# Substitutions in a minibinder against a Carboxydothermus redox protein

The target was a redox protein from Carboxydothermus.

Target sequence: MAVEKLQNNVEKVAQKAVYNFVEDSYNCAEGIVAAFSEEMGLAAKTYTALAMPFGGGIGSLGHMCGAISGGLMMLGLKGAQKGLKKPEIRELAQKLYKGFEEKFGAVNCHTLTRHDCNDASSAPYDIKNCAPYIQYVVYKVNELLGD

Starting binder sequence: MSKAKKQTKAWRKENKERKKIGKKLKKKAKGMSDEEAEALFEREKKKYGPEVRIYLFVVLLMFLKKRNQ

Structure prediction before any mutation:
């Protein structure tokens, strides 16, 4: 019962983050931050604005996945709200990053998507391919924070 | 080495499988009403873990959006 309820809640947050990304013109970082902010009862527009620069792997440069960036922001916000201090939050950030890299093999947007916004010969971007990365990060943030 | 710079073999295999599942469901959903397609995807996603379920959620969203435009 409690385990099933926690999974349904985190799945709803992940679905909202993906919906934000696919339907509402949010980047991956914005989608995650907006979904968590809404779940937390916070002013989502304010926190989502902090995430704006991280789309497309930091300003579309193809670097670190925006989902990781959004997750790191939520580790900071939710972690501090739970009373975690900087060293503890830094350790959780390492676990998020390393867990992502271990599962998927890469962290950079252009590697994960096989698309490069700055190279017209690269494969076309398929937005559906990022949904599992967003889902992983949402679930991992919850796991790391004991939610 | 270069492992940190490539998708893992396991993940690439899972990507191919998810795409096959999505294509099969879209094919099955041709000719269904929106409500019937939604019911199909809800029923089928329960067979899979969270990574596949979220992918099928997106496949359905885009499938319905495309045919309603």
């Amino acid at each position: 019962m409690a385990v099933e309820k926690l999974q349904n809640n985190v799945e709803k947050v992940a679905q909202k983050a993906v919906y934000n990304f696919v339907e509402d013109s949010y980047n991956c970082a914005e989608g995650i931050v907006a979904a968590f902010s809404e779940e937390m009862g916070l002013a989502a527009k304010t926190y989502t604005a902090l995430a704006m620069p991280f789309g497309g792997g930091i300003g579309s440069l193809g670097h670190m996945c925006g989902a990781i960036s959004g997750g790191l922001m939520m580790l900071g916000l939710k972690g501090a709200q739970k009373g975690l201090k900087k060293p503890e939050i830094r350790e959780l950030a390492q676990k998020l990053y390393k867990g992502f890299e271990e599962k998927f093999g890469a962290v950079n947007c252009h590697t994960l998507t096989r698309h490069d916004c700055n190279d017209a010969s690269s494969a076309p971007y398929d937005i559906k391919n990022c949904a599992p990365y967003i889902q992983y990060v949402v679930y991992k943030v919850n796991e790391l924070l004991g939610d | 080495m270069s492992k940190a710079k490539k998708q893992t073999k396991a993940w690439r295999k899972e990507n191919k499988e998810r795409k096959k599942i999505g294509k099969k469901l879209k094919k099955k959903a041709k000719g269904m009403s929106d409500e019937e397609a939604e019911a199909l995807f809800e029923r089928e996603k329960k067979k899979y873990g969270p990574e596949v379920r979220i992918y099928l959620f997106v496949v359905l969203l885009m499938f319905l959006k495309k045919r309603n435009q």

All structures, and every judgment of how a substitution affected binding, came from computation rather than measurement.

Mutant 1. I54M changed a residue in binder helix 3 that lay against target A14, Q15, V18, A131 and Q135. Predicted binding was diminished, and the starting design remained the baseline. Methionine kept all these partners except A131, while binder P50 lost target Y139 and some polar contacts formed elsewhere. A flexible, unbranched chain may have fitted this patch less snugly.

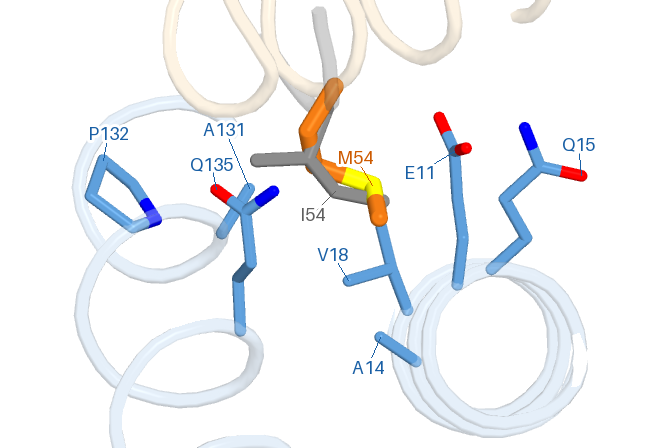
I54M near target A14, Q15, V18, A131 and Q135, with the old side chain gray, the new one orange and target residues blue. In every panel, a dashed line is a polar contact in that particular model; some don't hold up in repeat predictions, and the text doesn't count them.

Mutant 2. K45M altered a helix 2 lysine that grazed target Q15, and M62Q a helix 3 methionine that rested on target I127 and K128. The pair seemed to leave predicted affinity about where it was, and the baseline stayed. M45 still grazed Q15, while Q62 only brushed the methionine's partners, suggesting that close packing there was dispensable.

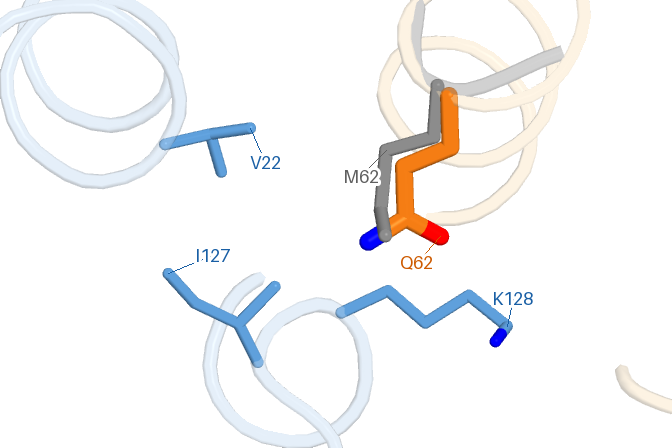
M62Q beside target V22, I127 and K128.

Mutant 3. R18I replaced a helix 1 arginine at the edge of target P132, while M62Q again replaced the methionine on target I127 and K128. In this mutant the binder's modelled hold was stronger, and both substitutions entered the baseline. I18 made no lasting contact, Q62 skimmed target V22 and K128, and binder Q7 shifted from target L112 and Y133 to K103 and G105. Comparison with mutant 2 hinted at R18I, but neither substitution was tested alone.

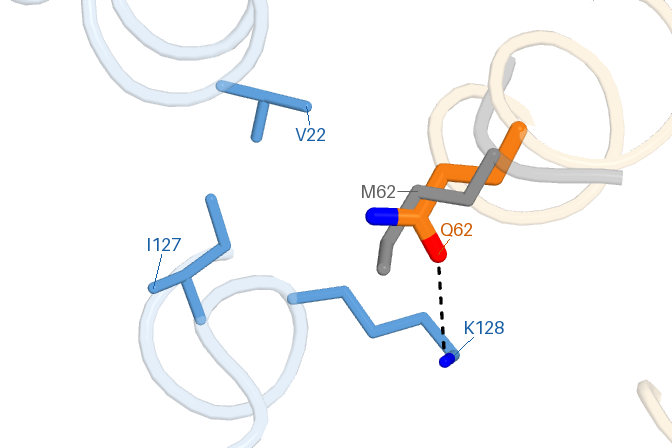
M62Q with target V22, I127 and K128.

Mutant 4. V59G removed a helix 3 side chain that leaned on target K128. Owing to this substitution, the complex was predicted to weaken greatly, and valine was kept. Glycine had no stable contact with the target. Besides giving up the packing, its flexible backbone probably made the helix less stable.

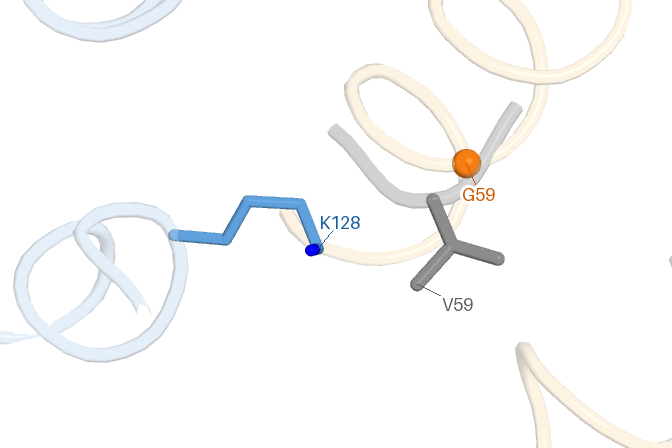
V59G next to target K128.

Mutant 5. R53A shortened the helix 3 arginine that formed a salt bridge with target E11. Computed binding was diminished, so the baseline stood. Alanine no longer reached the target, and the lost charge pair was the likely cost, which new packing between binder E51 and target P132 did not offset.

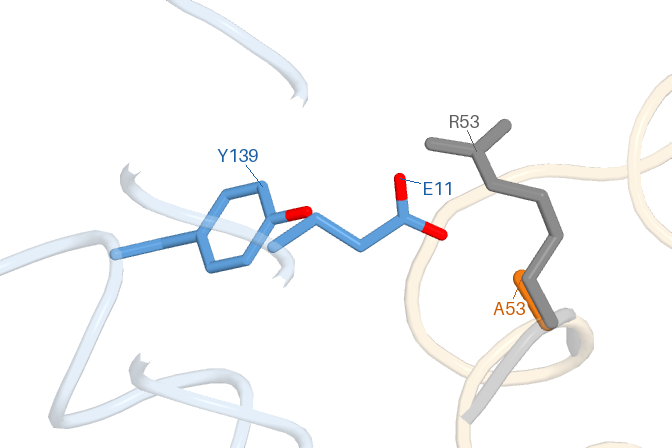
R53A near target E11 and Y139.

Mutant 6. V58E put an acid in place of the helix 3 valine nestled among target V18, V22 and K128. This left predicted affinity far lower, and it was dropped. No reliable bound structure emerged. A longer, charged side chain was presumably hard to bury against two valines, even with a lysine nearby.

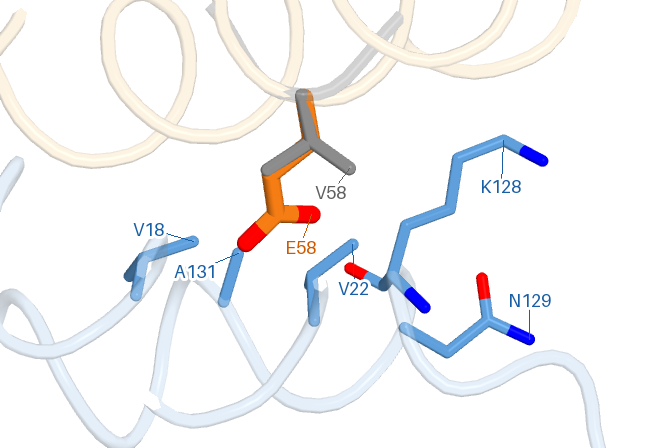
V58E laid onto the baseline pose, with target V18, V22 and K128.

Mutant 7. R53A was paired with Y55I in helix 3, where the arginine had bridged to target E11 and the tyrosine had lain along target K128. The binder's modelled hold was much weaker, and neither was retained. A53 lacked a steady partner, and I55 settled against target P132 instead of K128. Since the drop exceeded that of R53A alone, the tyrosine ring probably contributed useful packing.

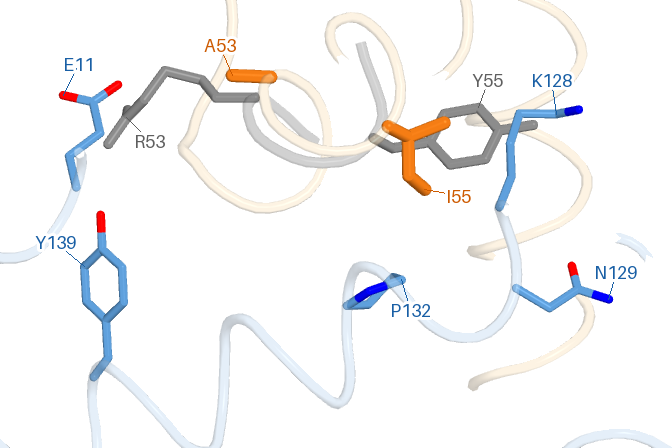
Y55I and R53A with target E11, K128 and P132.

Mutant 8. P50H, E51G and V58Y changed three helix 3 residues. The proline had rested on target Q135 and Y139, the glutamate had lightly touched K103 and Q135, and the valine had met V18, V22 and K128. With these substitutions the computed complex weakened sharply, and the baseline was unchanged. The binder could not be placed with confidence. Crowding by tyrosine or loosening of the helix by glycine was plausible, but the effects could not be separated.

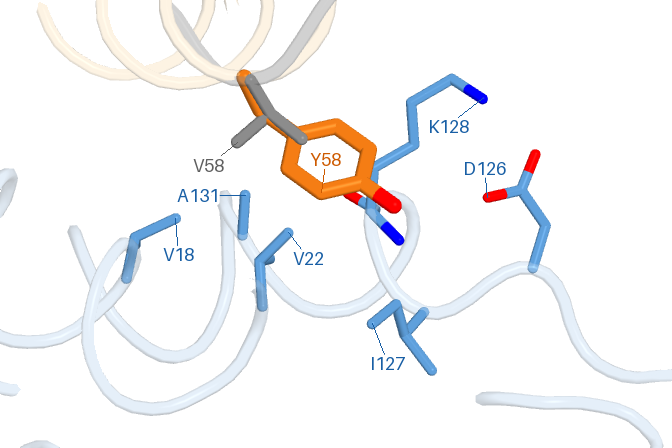
V58Y superimposed on the baseline pose, with target V18, V22, I127 and K128.

Mutant 9. V58Q introduced a neutral amide at the valine facing target V18, V22 and K128. Predicted binding was greatly diminished, and valine stayed. As with glutamate, there was no trustworthy pose, which suggested that length or polarity was enough to disrupt this site without any charge.

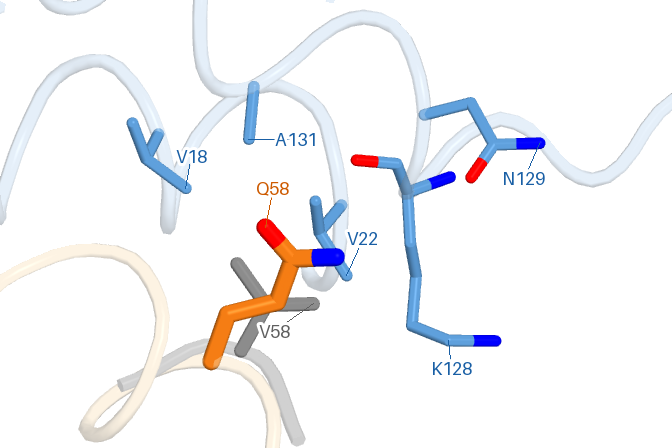
V58Q among target V18, V22 and K128.

Mutant 10. R53G, F57Y and V58F replaced the arginine paired with target E11, the helix 3 phenylalanine on target Q15, and the valine against target V18, V22 and K128. Together they appeared to leave predicted affinity far lower, and all were discarded. The binding arrangement was too uncertain to assign contacts. Losing the salt bridge and forcing a ring into the valine's space could both have contributed, while the effect of F57Y remained unknown.

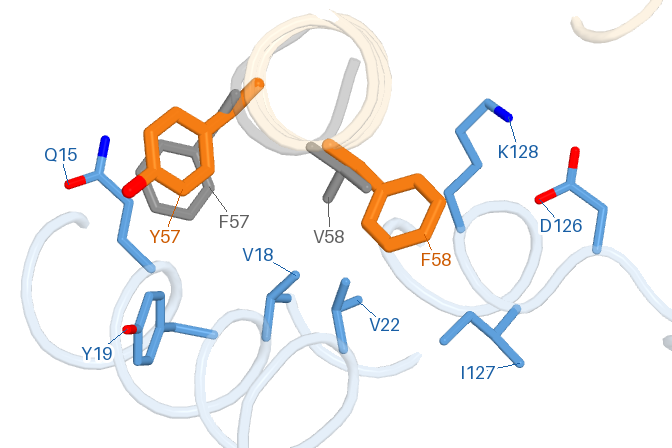
V58F and F57Y laid onto the baseline pose, with target Q15, V18, Y19, V22 and K128.

Mutant 11. K65Y exchanged the lysine late in helix 3 that formed a salt bridge with target E23. The binder's predicted hold was much weaker, so lysine remained. Tyrosine made only glancing contact with E23. A bulky, neutral ring was probably a poor partner for this carboxylate.

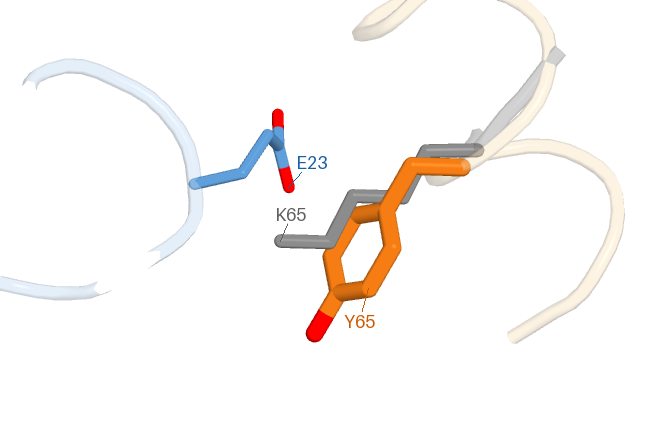
K65Y opposite target E23.

Mutant 12. R53A and F57L changed the residues that had engaged target E11 and Q15, respectively. Owing to the pair, the modelled complex weakened severely, and neither was carried forward. No dependable pose was found. R53A alone had cost less, so leucine may have been an inadequate replacement for the broad aromatic face, at least with the salt bridge gone.

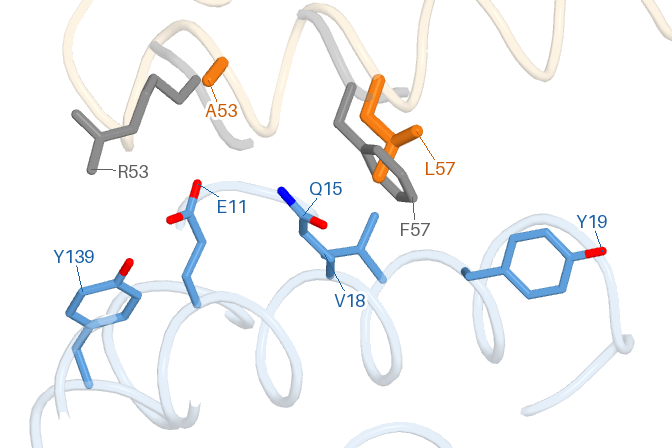
F57L and R53A near target E11, Q15, V18 and Y19.

Mutant 13. K65N placed a short amide where lysine had paired with target E23. Computed binding was diminished, and the baseline held. Asparagine formed a hydrogen bond to E23, and binder K19 gained one to target N129. Keeping a polar link to E23 may explain why this cost less than tyrosine.

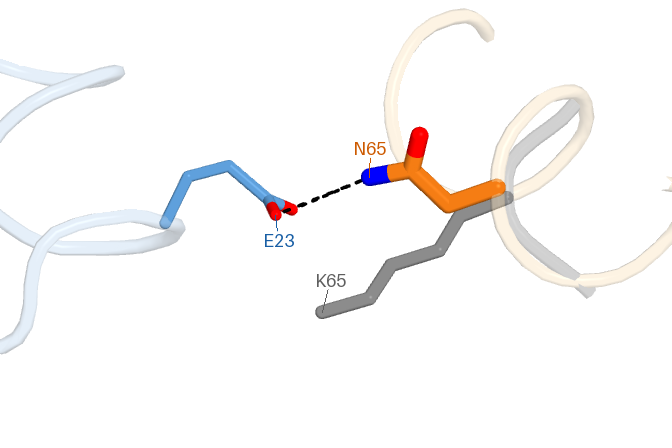
K65N opposite target E23.

Mutant 14. E51K reversed the charge of a residue bordering target K103 and Q135, and Y55R replaced the ring lying on target K128. They left predicted affinity much lower and were set aside. The model gave no clear placement of the binder. Repulsion between the new positive charges and the two target lysines was a reasonable explanation, though neither substitution was isolated.

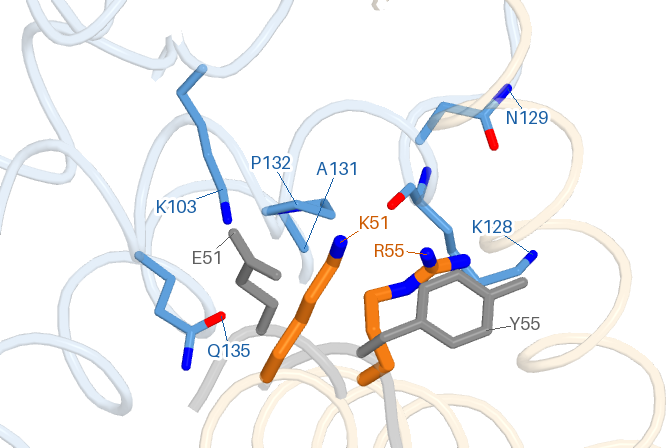
Y55R and E51K with target K103, K128, N129 and Q135.

Mutant 15. I54L substituted an isomer for the isoleucine touching target A14, Q15, V18, A131 and Q135. The binder's modelled hold was essentially unchanged, and isoleucine was kept. Leucine lost A131 just as methionine had, so that contact alone could not explain mutant 1, and a branched shape may have mattered more. Nearby contacts also rearranged, with binder K65 trading its salt bridge for a hydrogen bond to the backbone of target V22.

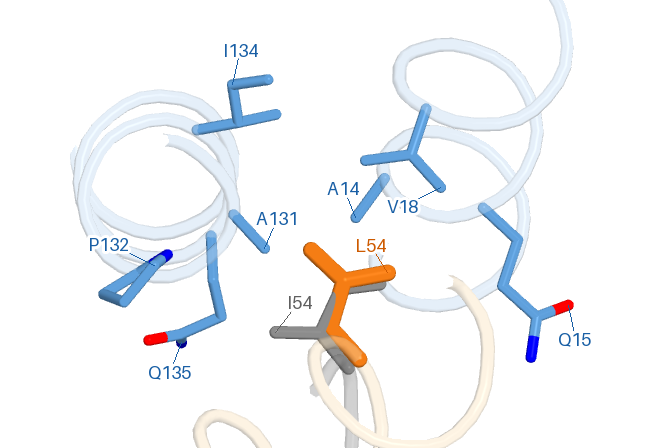
I54L among target A14, Q15, V18, A131 and Q135.

Mutant 16. Q7R, K19Q and K46A were made together. In helix 1, Q7 had hydrogen-bonded to the backbone of target K103 and lain against K103 and G105, while K19 had grazed target N129. K46 in helix 2 had no regular target partner. With these substitutions the predicted complex strengthened, and all three joined the baseline. R7 preserved the glutamine's contacts, Q19 packed against N129, and A46 stayed out of the interface. Binder Y55 and Q62 gained hydrogen bonds to target N129 and E23, respectively. These may have helped, but no single substitution could be credited.

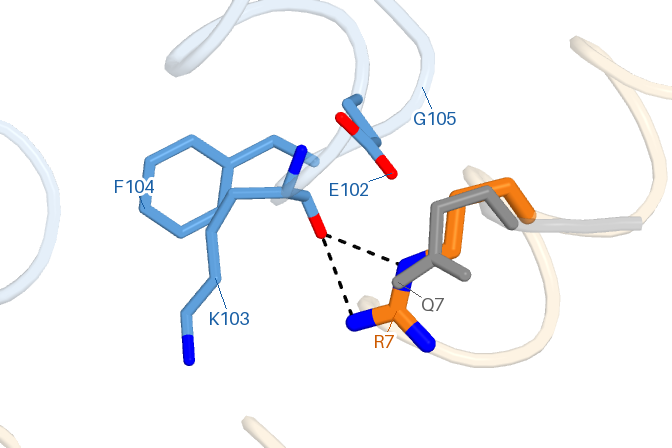
Q7R alongside target E102, K103, F104 and G105.

Mutant 17. N15L replaced a helix 1 asparagine in loose contact with target N129, P132 and Y133. Predicted binding was enhanced, and this became the baseline. Leucine packed against N129 and binder Q19 switched to hydrogen bonding with it, although binder Q62 lost hydrogen bonds to target E23 and K128. A nonpolar side chain probably covered this surface better than an amide with no firm partner there.

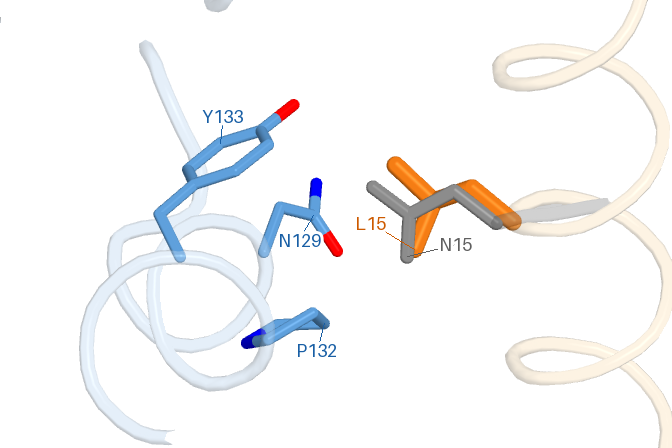
N15L facing target N129, P132 and Y133.

Mutant 18. Q19M, I54F and V58T changed the glutamine bonded to target N129, the isoleucine on the patch around target A14 and A131, and the valine on target V18, V22 and K128. The set seemed to leave computed affinity lower and was not adopted. M19 only brushed N129, F54 kept the isoleucine's partners, and T58 exchanged V22 for A131. Binder P50 lost its packing and R53 its salt bridge, perhaps because the larger ring displaced the start of helix 3, though any of the three could have been responsible.

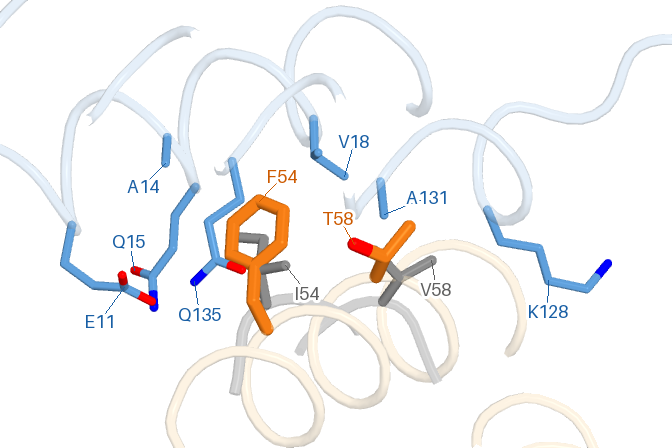
I54F and V58T with target A14, Q15, V18, K128 and A131.

Mutant 19. V58A trimmed the valine contacting target V18, V22 and K128. The binder's predicted hold was about the same, and the baseline was retained. Alanine touched only K128, and the links from binder Y55 to target N129 and binder K65 to target E23 disappeared. Binder F57 gained packing against target V18 and Y19, which may have compensated. The site apparently accepted a smaller nonpolar residue far more readily than a longer polar one.

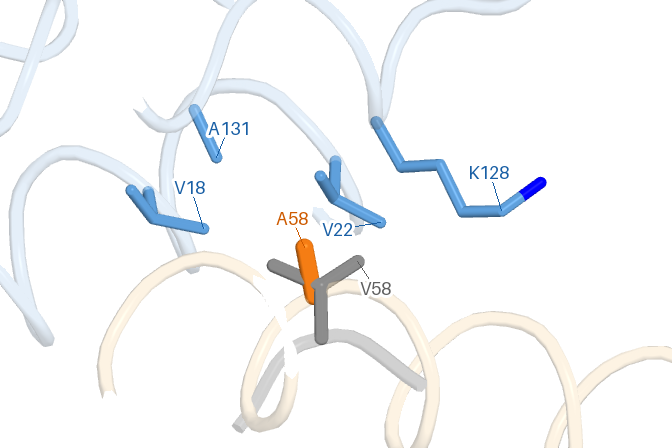
V58A among target V18, V22, K128 and A131.

The best design was mutant 17, which carried Q7R, N15L, R18I, K19Q, K46A and M62Q and was predicted to bind far better than the start, with a confidently modelled interface.

Final binder sequence: MSKAKKRTKAWRKELKEIQKIGKKLKKKAKGMSDEEAEALFEREKAKYGPEVRIYLFVVLLQFLKKRNQ

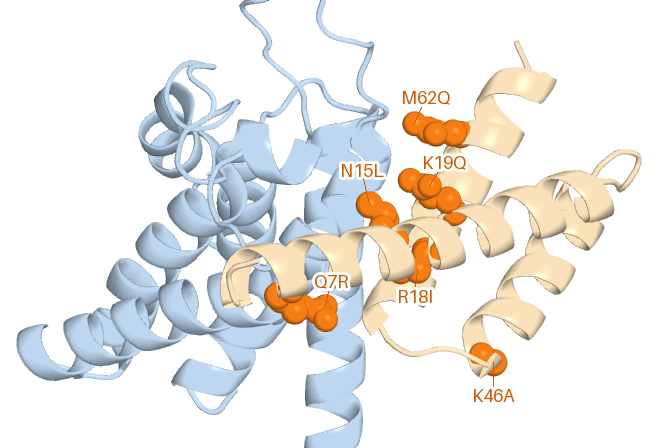
The final complex, with the target pale blue, the binder pale orange and side chains that differ from the start as orange spheres.

The predictions favored a nonpolar center on binder helix 3, set against target A14, Q15, V18, V22, K128 and A131. Position 54 suited a branched isoleucine or leucine, and position 58 a small valine or alanine. V59 was preferred to glycine, and combined substitutions suggested keeping the rings at 55 and 57. On either side, the models favored positive R53 and K65 opposite target E11 and E23, although the latter bridge was sometimes lost without penalty when neighboring contacts rearranged.

Every improved mutant included a helix 1 substitution, but only N15L was isolated. In the favored arrangement, binder L15 and Q19 offered packing and a hydrogen bond to target N129, R7 bonded to the backbone of target K103, and the untested W11 lay on target F104, P132 and Y133. The predictions argued against long polar residues at binder position 58, methionine at 54, glycine at 59 and removal of the charge at 53 or 65. Less certainly, they also disfavored rings at 58 and positive charges at 51 and 55, next to the target's lysines.